# Side-chain replacements in a minibinder against an AraC-type domain

A tryptophan sits on a strand of the target, offering its broad aromatic ring to a binder within a site that mixes nonpolar and charged side chains. The target is an AraC-type arabinose-binding/dimerisation domain-containing protein from the Patescibacteria group, and the sequence used may be just one domain of it.

Target sequence: MKLIRVPIDKKRNWSRREIRLKETPLKKSSALQISKLTLDRKEPYHTNKVGYTLCFVVEGWMESYCSGRNYRLKEGRGIIFEPGERHRINKGEGWMISISSLDYEDLDTNWES

Starting binder, 63 residues: MDKELIISLLGKDAEKSEIEKAKDGNRWVLRIIAKDLDSALKVLNKFIALGPEEYEKIYEQIK

Modelled complex:
């Protein structure tokens, strides 16, 4: 697991943010997900076989579980789940983006339920 | 699925897009499958530029 800072450029007169992923190990990615963070999230625990998944907070906060620890991450912070790490997003408020190095069609993700 | 809305907001770099039920069964997610990382980052940057108010509008329309 690797905790990251996602540089979100905020300009005073703009309502948008830009993300630069300069130092991520995700050099080949085919899947991007955009999801609303909720307090009643029931995501099953899962593990990637060979791929990496980057999750980061665009707005608000999330609690992420990885390998026996919970991490509280706010806007501009993220986490990279490495192969073999048992993980999930427990809950949050706001918006999250994830980028996977492989898509679901490769069956890289092992879900526990 | 409202593919025309996704293309109008995110552009043609969202080559394959779909709305799917998240594994937790409680929410829908916008899933975008791009041909490579550069294309995915272009889509990401366009989405970030929209902002939280537009995220809510998109989310409410895909329920």
């Amino acid at each position: 697991m690797k905790l990251i800072r996602v540089p979100i450029d905020k300009k005073r007169n703009w309502s948008r943010r830009e993300i630069r992923l300069k130092e991520t190990p995700l050099k080949k990615s085919s899947a991007l997900q955009i999801s609303k963070l909720t307090l009643d999230r029931k995501e099953p625990y899962h593990t990637n076989k060979v791929g990496y998944t980057l999750c980061f907070v665009v707005e608000g906060w999330m609690e992420s579980y990885c390998s026996g620890r919970n991490y509280r991450l706010k806007e501009g912070r993220g986490i990279i789940f490495e192969p073999g790490e048992r993980h999930r997003i427990n809950k949050g408020e706001g918006w999250m983006i994830s980028i996977s190095s492989l898509d679901y069609e490769d069956l890289d993700t092992n879900w526990e339920s | 699925m409202d593919k025309e809305l996704i293309i109008s907001l995110l552009g043609k770099d969202a080559e394959k897009s779909e709305i799917e039920k998240a594994k937790d069964g409680n929410r829908w997610v916008l899933r975008i499958i791009a041909k490579d990382l550069d294309s995915a980052l272009k889509v990401l940057n366009k989405f970030i530029a929209l902002g939280p108010e537009e995220y809510e509008k998109i989310y409410e329309q895909i329920k």

That tryptophan is target W95, and the binder's fourth helix lies against it. Nothing here has been assayed: the structures and all effects on binding are a model's predictions. Each variant is made from the best design so far, called the incumbent, and compared with it. Replacements are always in the binder.

1. Binder D24, on the first strand, lies against target E43. What follows from D to H at position 24? The replacement is predicted to be beneficial, and this variant becomes the incumbent. H24 meets target P44 and W111, while binder K23 loses contact with that tryptophan and binder L44 with target F56. The gain plausibly comes from removing an acid beside another acid and supplying a ring that can rest on the target.

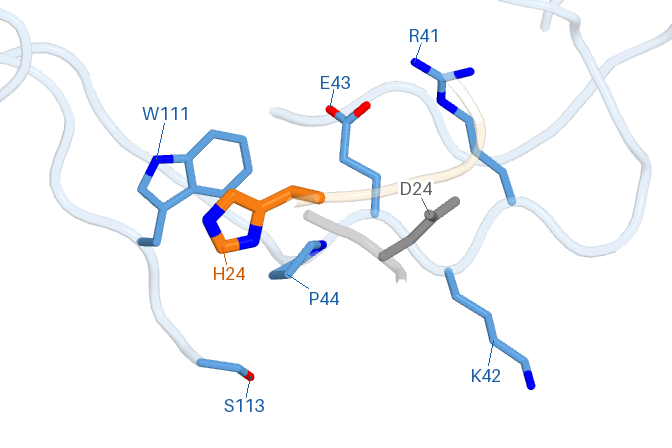
D to H at position 24, with the old side chain gray, the new one orange, and target residues including E43, P44 and W111 blue. Only one of the repeated predictions is pictured each time, with dashes for its possible hydrogen bonds; the text follows the consensus of the predictions, so the two can differ.

2. How does a variant fare with I to R at position 32, A to S at position 49 and E to R at position 56? Binder I32, on the second strand, rests on target L32; A49, on the third helix, grazes target W14 and S15; and E56, on the fourth, forms a salt bridge with target K36. The combination is predicted to be severely damaging and is dropped. The binder can no longer be placed reliably. A charge against leucine or repulsion from lysine could be responsible, but no single replacement can be blamed.

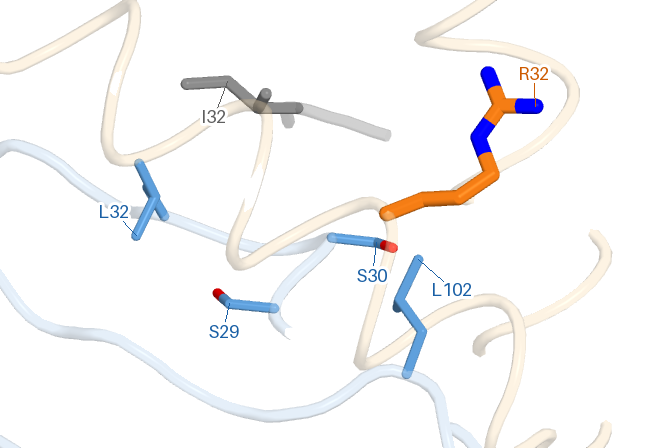
I to R at position 32, overlaid on the earlier pose, with target S29, S30, L32 and L102.

3. On the second strand, binder W28 only brushes target I34 and S35. What does W to M at position 28 do? It is predicted to be neutral, so the incumbent stays. Methionine brushes the same residues and target K36. Elsewhere, binder N26 gains hydrogen bonds to target D40 and R41, and binder R31 pairs with target E105, with no net benefit. The large ring apparently contributes little.

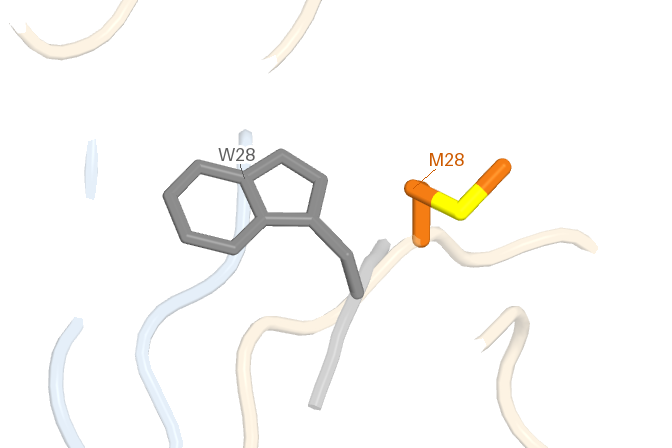
W to M at position 28, with the old binder overlaid on the new pose and no target residue near enough to draw.

4. What happens with E to D at position 56, which shortens the acid paired with target K36? This replacement is predicted to be tolerated, with no real change, and is not carried forward. Aspartate keeps the salt bridge, which suggests that either length can reach the flexible lysine.

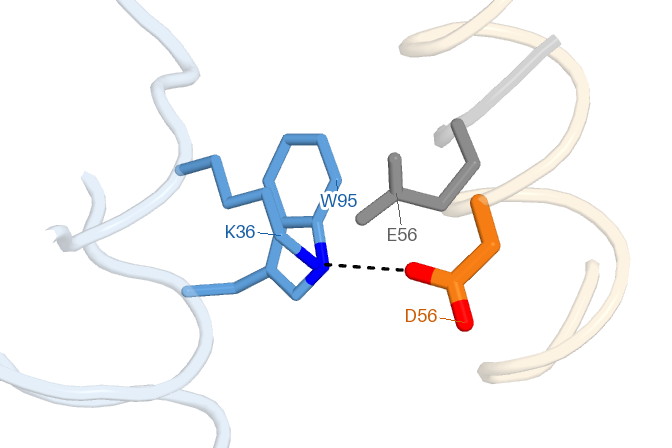
E to D at position 56, beside target K36 and W95.

5. What is the joint effect of L to A at position 44, A to S at position 49 and Y to K at position 55? On the third helix, binder L44 contacts target I97 and binder A49 grazes target W14 and S15; on the fourth, Y55 leans on target W95. The set is predicted to be strongly advantageous, and all three replacements enter the incumbent. A44 still touches target I97, and S49 has no stable partner. K55 stays against target W95 and forms a salt bridge with target E59, though it also nears the like charge of target K10. Binder F47 and I62 gain contact with target W95, while binder E56 loses its salt bridge. The new charge pair may help, and a smaller residue at 44 may let the helix settle differently, but their contributions cannot be separated.

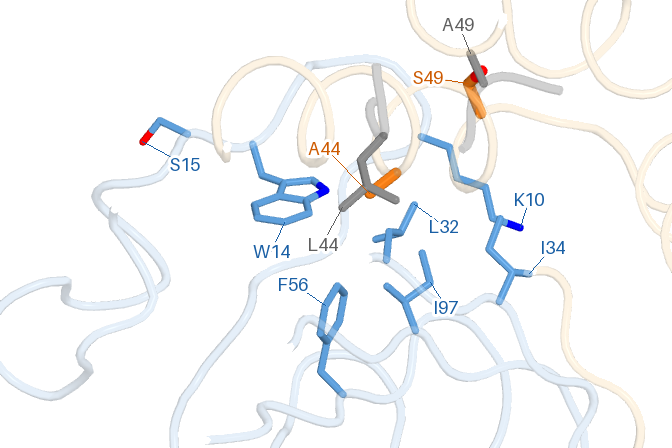
L to A at position 44 and A to S at position 49, with target residues including W14, S15, F56 and I97.

6. Binder W28 now makes only glancing contact with target S35. How does W to P at position 28 compare? Proline is predicted to be beneficial and is carried forward. It scarcely reaches target I34 and S35, so its own contacts do not explain the gain. Elsewhere, binder H24 gains a hydrogen bond to target H46, binder E18 gains one to target Y104, and binder R27 leaves the like charge of target R41. Proline may restrict the backbone to a shape that places its neighbors better.

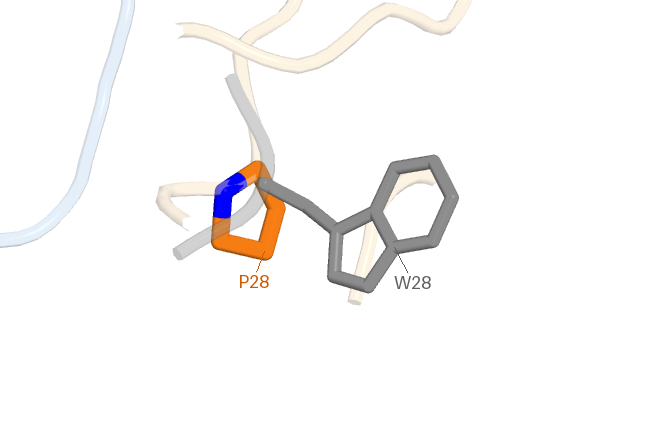
W to P at position 28, with no target residue close enough to show.

7. Farther along the second strand, binder L30 rests on target I34 and shares a backbone hydrogen bond with it. What comes of L to P at position 30? The change is predicted to be highly deleterious, and leucine stays. P30 merely grazes target L32, the bond to target I34 is gone, and binder H24 loses target H46. Proline has no amide hydrogen and fits poorly within a paired strand, so it probably disrupts the backbone pairing between the proteins.

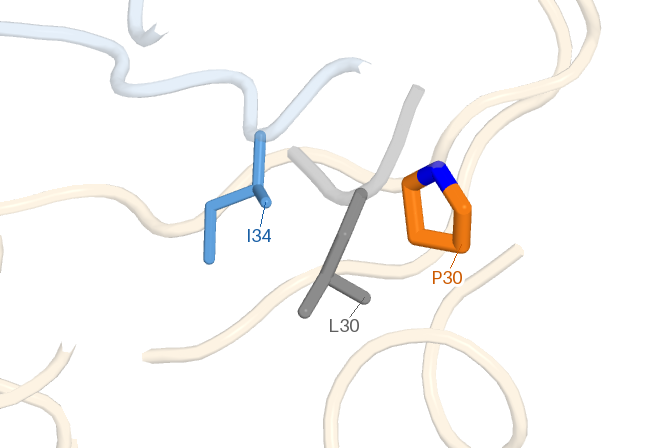
L to P at position 30, beside target I34.

8. Binder F47, on the third helix, sits among target I34, V58, W95 and I97. What does F to D at position 47 bring? It is predicted to be severely damaging and is discarded. No dependable bound arrangement emerges. The likely cost is that of stripping water from a carboxylate and placing it among nonpolar side chains.

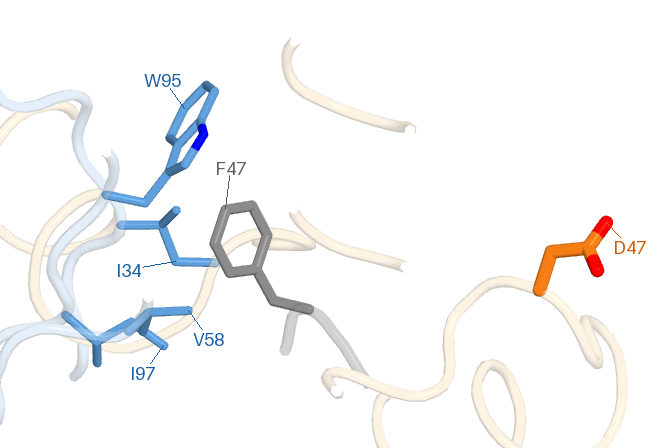
F to D at position 47, overlaid on the earlier pose, with target I34, V58, W95 and I97.

9. On the first strand, binder K23 lightly touches target D106. Does K to R at position 23 matter? The exchange is predicted to be neutral, leaving the incumbent in place. Arginine finds no lasting partner, so this position seems peripheral to the interface.

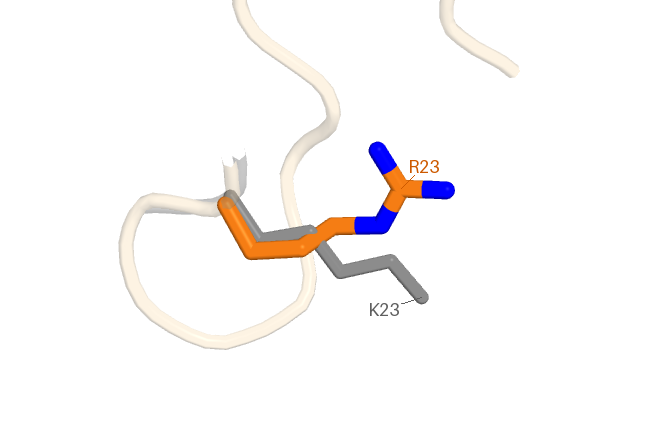
K to R at position 23, with no target residue within drawing range.

10. What results from H to F at position 24, R to W at position 27 and K to R at position 55? Binder H24 hydrogen-bonds to target H46 and E105 and touches target W111. Binder R27, on the second strand, hydrogen-bonds to target S35 and the backbone of target K42, touches target M96 and forms a salt bridge with target E43. Binder K55 engages target E59 and W95. Together the replacements are predicted to be deleterious, and none is kept. F24 lies against target Y104 and W111 without histidine's hydrogen bonds. W27 keeps the bond to target S35 but loses the salt bridge, while R55 preserves lysine's contacts. Lost polar interactions are a plausible cause, though no replacement is tested alone.

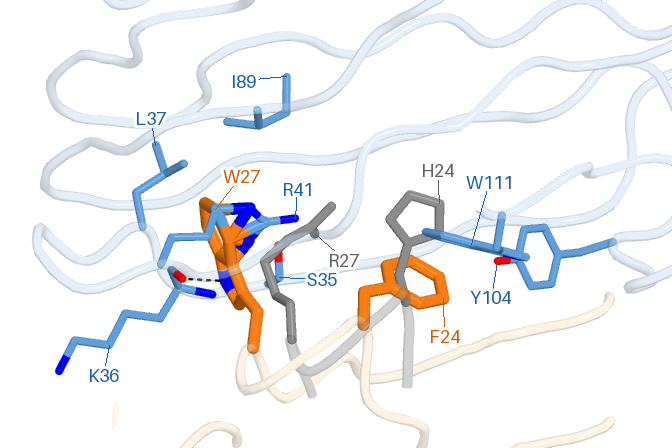
R to W at position 27 and H to F at position 24, with target residues including S35, K36, R41, Y104 and W111.

11. How does F to N at position 47 fare, putting an uncharged amide where the ring meets target I34, V58, W95 and I97? Asparagine is predicted to be strongly deleterious, so the incumbent stands. The binder shifts, and N47 makes only faint contact with target I34, V58 and I97. Avoiding a charge is apparently not enough, since a small polar group leaves this hydrophobic patch poorly covered.

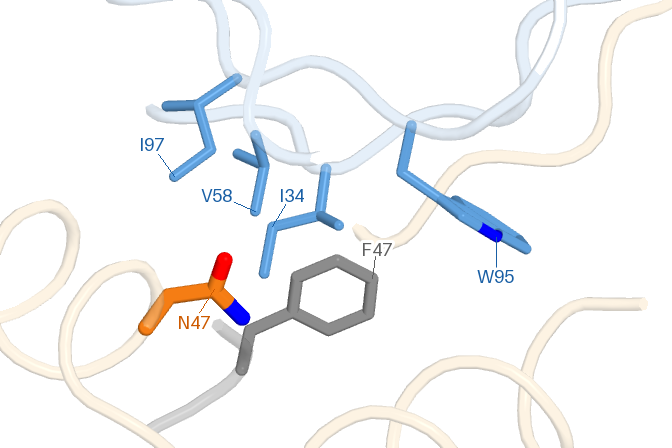
F to N at position 47, with target I34, V58, W95 and I97.

12. What about H to D at position 24, I to V at position 32 and N to A at position 45? Binder H24 engages target H46, E105 and W111, and binder I32 meets target L32 through both backbone and side chain. On the third helix, N45 touches target N13 and hydrogen-bonds to target W14. This variant is predicted to be damaging and is set aside. Neither D24 nor A45 holds a steady contact, whereas V32 keeps those of isoleucine. The loss therefore probably arises at 24, 45 or both, consistent with the earlier preference for histidine over aspartate.

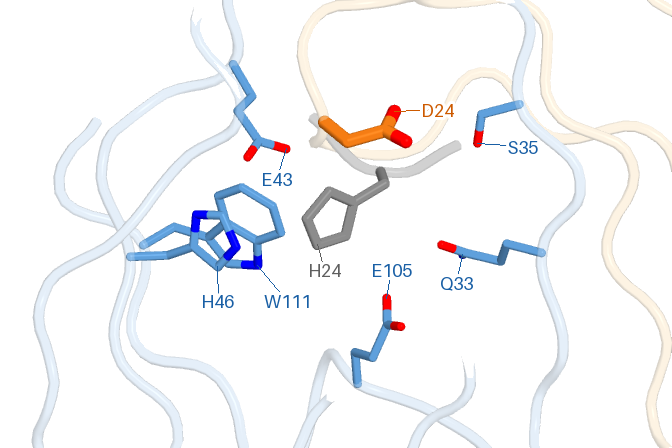
H to D at position 24, with target residues including E43, H46, E105 and W111.

13. With F to I at position 47, a branched aliphatic group takes the ring's place among target I34, V58, W95 and I97. What is the effect? It is predicted to be deleterious, though less so than aspartate or asparagine, and phenylalanine stays. I47 reaches target I34 and I97 but not V58 or W95. Its chemistry seems to suit the patch, but it appears too short to span it.

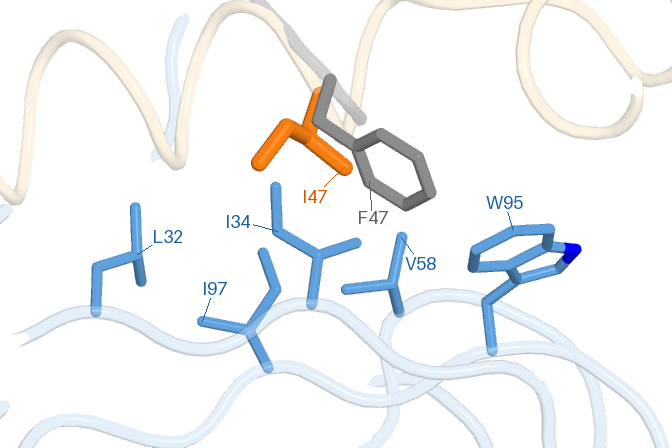
F to I at position 47, with target L32, I34, V58, W95 and I97.

14. Binder P28 just skims target I34 and S35. What follows from P to Y at position 28? Tyrosine is predicted to be damaging and is not adopted. It gains a backbone hydrogen bond with target K36, but binder N26 and R27 lose theirs with target K42. This fits the idea that proline helps by shaping the adjoining backbone.

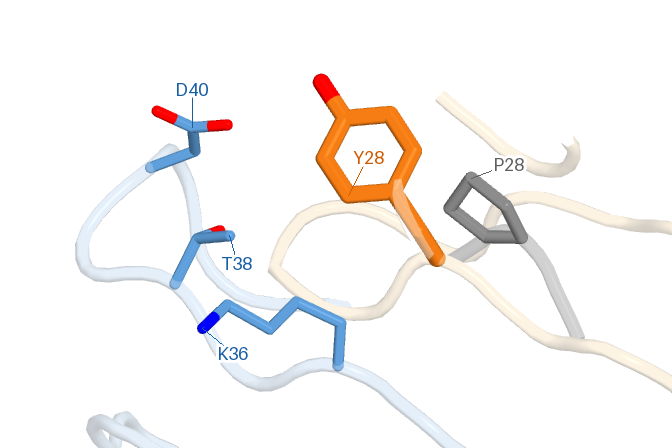
P to Y at position 28, with target K36, T38 and D40.

15. On the second strand, binder I33 lies against target D103 and Y104. How does I to H at position 33 turn out? The incumbent holds, because the replacement is predicted to be deleterious. H33 hydrogen-bonds to the backbone of target D103 but no longer rests on target Y104. Binder H24 also loses its bond to target E105, and the backbone bonds to target K42 disappear. The new polar contact seemingly cannot repay these losses.

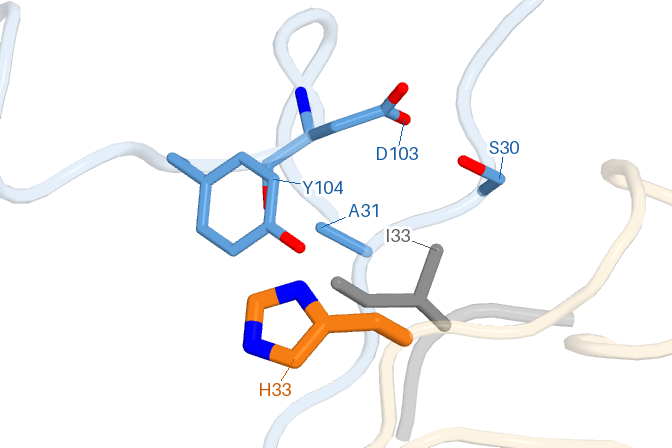
I to H at position 33, with target S30, A31, D103 and Y104.

16. What does F to R at position 47 do, offering a long side chain to the ring's partners, target I34, V58, W95 and I97? It is predicted to be severely deleterious and is rejected. The model finds no trustworthy placement for the binder. Arginine has reach, but its charged tip is probably too costly to bury here.

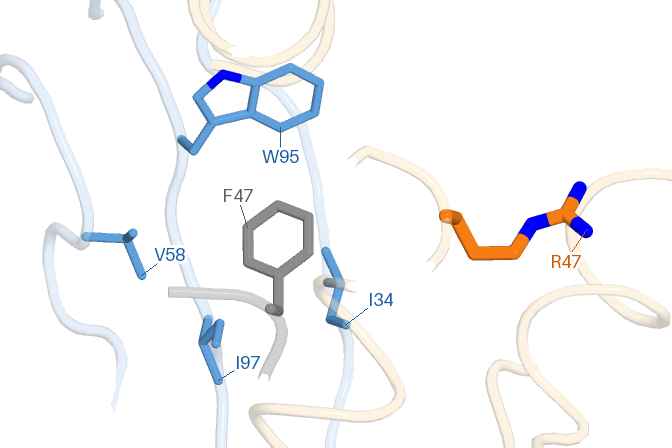
F to R at position 47, overlaid on the earlier pose, with target I34, V58, W95 and I97.

17. Binder R27 contacts target S35, K42 and M96 and pairs with target E43. What changes with R to K at position 27? Lysine is predicted to be tolerated, without a gain, so arginine is retained. K27 keeps only the salt bridge, and binder N26 loses target K42. Arginine's additional contacts appear dispensable, which also cautions against blaming earlier losses on the bonds to target K42 alone.

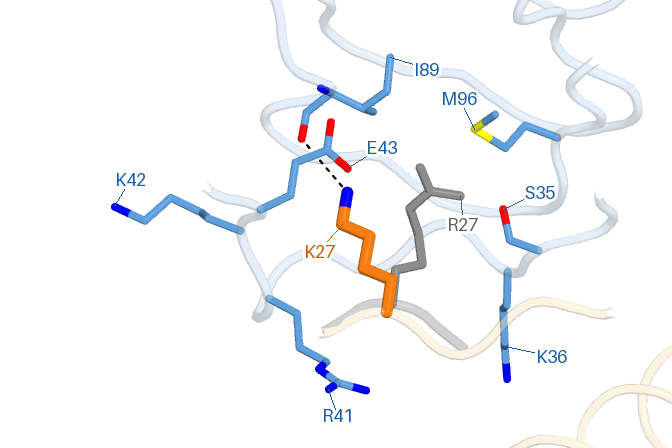
R to K at position 27, with target residues including S35, K42, E43 and M96.

18. How do N to H at position 26, R to M at position 27 and I to V at position 32 combine? Binder N26, in a loop, shares a backbone hydrogen bond with target K42; binder R27 engages target S35, K42, E43 and M96; and binder I32 pairs with target L32. The set is predicted to be neutral and is not carried forward. H26 rests on target K42 and P44, M27 rests on target R41 and K42, and V32 preserves the strand pairing. Binder D38 gains a salt bridge with target R16 and leaves the like charge of target E18. The bridge to target E43 thus seems nonessential, although gains may be masking losses.

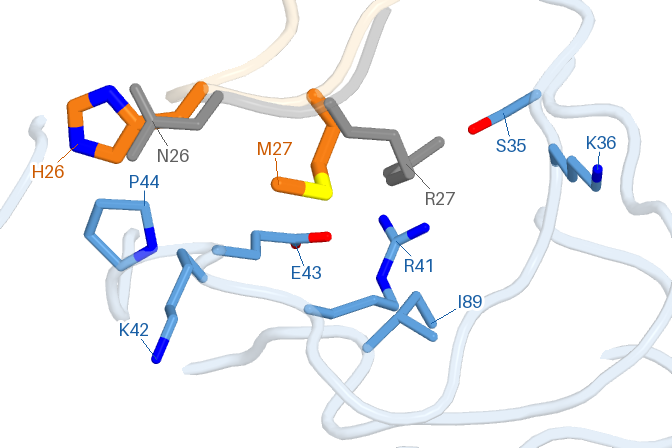
R to M at position 27 and N to H at position 26, with target residues including R41, K42, E43 and P44.

The best design overall is variant 6, which is predicted to be strongly advantageous relative to the start. It carries H24, P28, A44, S49 and K55.

Final sequence: MDKELIISLLGKDAEKSEIEKAKHGNRPVLRIIAKDLDSALKVANKFISLGPEEKEKIYEQIK

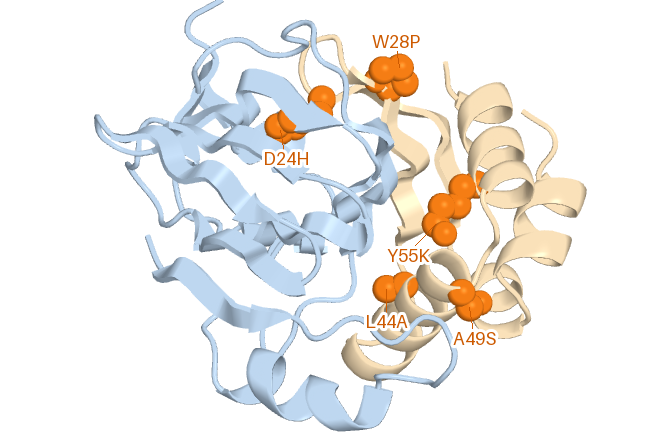
The whole final complex, with the target pale blue, the binder pale orange, and side chains that differ from the start as orange spheres.

Against this target, the predictions favor a large nonpolar side chain at binder position 47, spanning target I34, V58, W95 and I97. Phenylalanine is the best of those tried. They also favor an intact strand pairing, in which binder positions 30, 32 and 34 bond to the backbones of target I34, L32 and S30. Leucine at 30, isoleucine or perhaps valine at 32, and isoleucine at 33 suit that stretch.

Around this core, the predictions favor histidine at 24, which offers both a ring and hydrogen bonds near target H46, E105 and W111, and proline at 28. Alanine at 44, serine at 49 and lysine at 55 are supported only as a group. Either acid serves at 56, opposite target K36, and either lysine or arginine serves at 23 and 27. The choices predicted to weaken binding, and so to avoid, are charged, polar or smaller residues at 47, proline at 30, histidine at 33, tyrosine in place of proline at 28 and, less certainly, arginine at 32 or 56.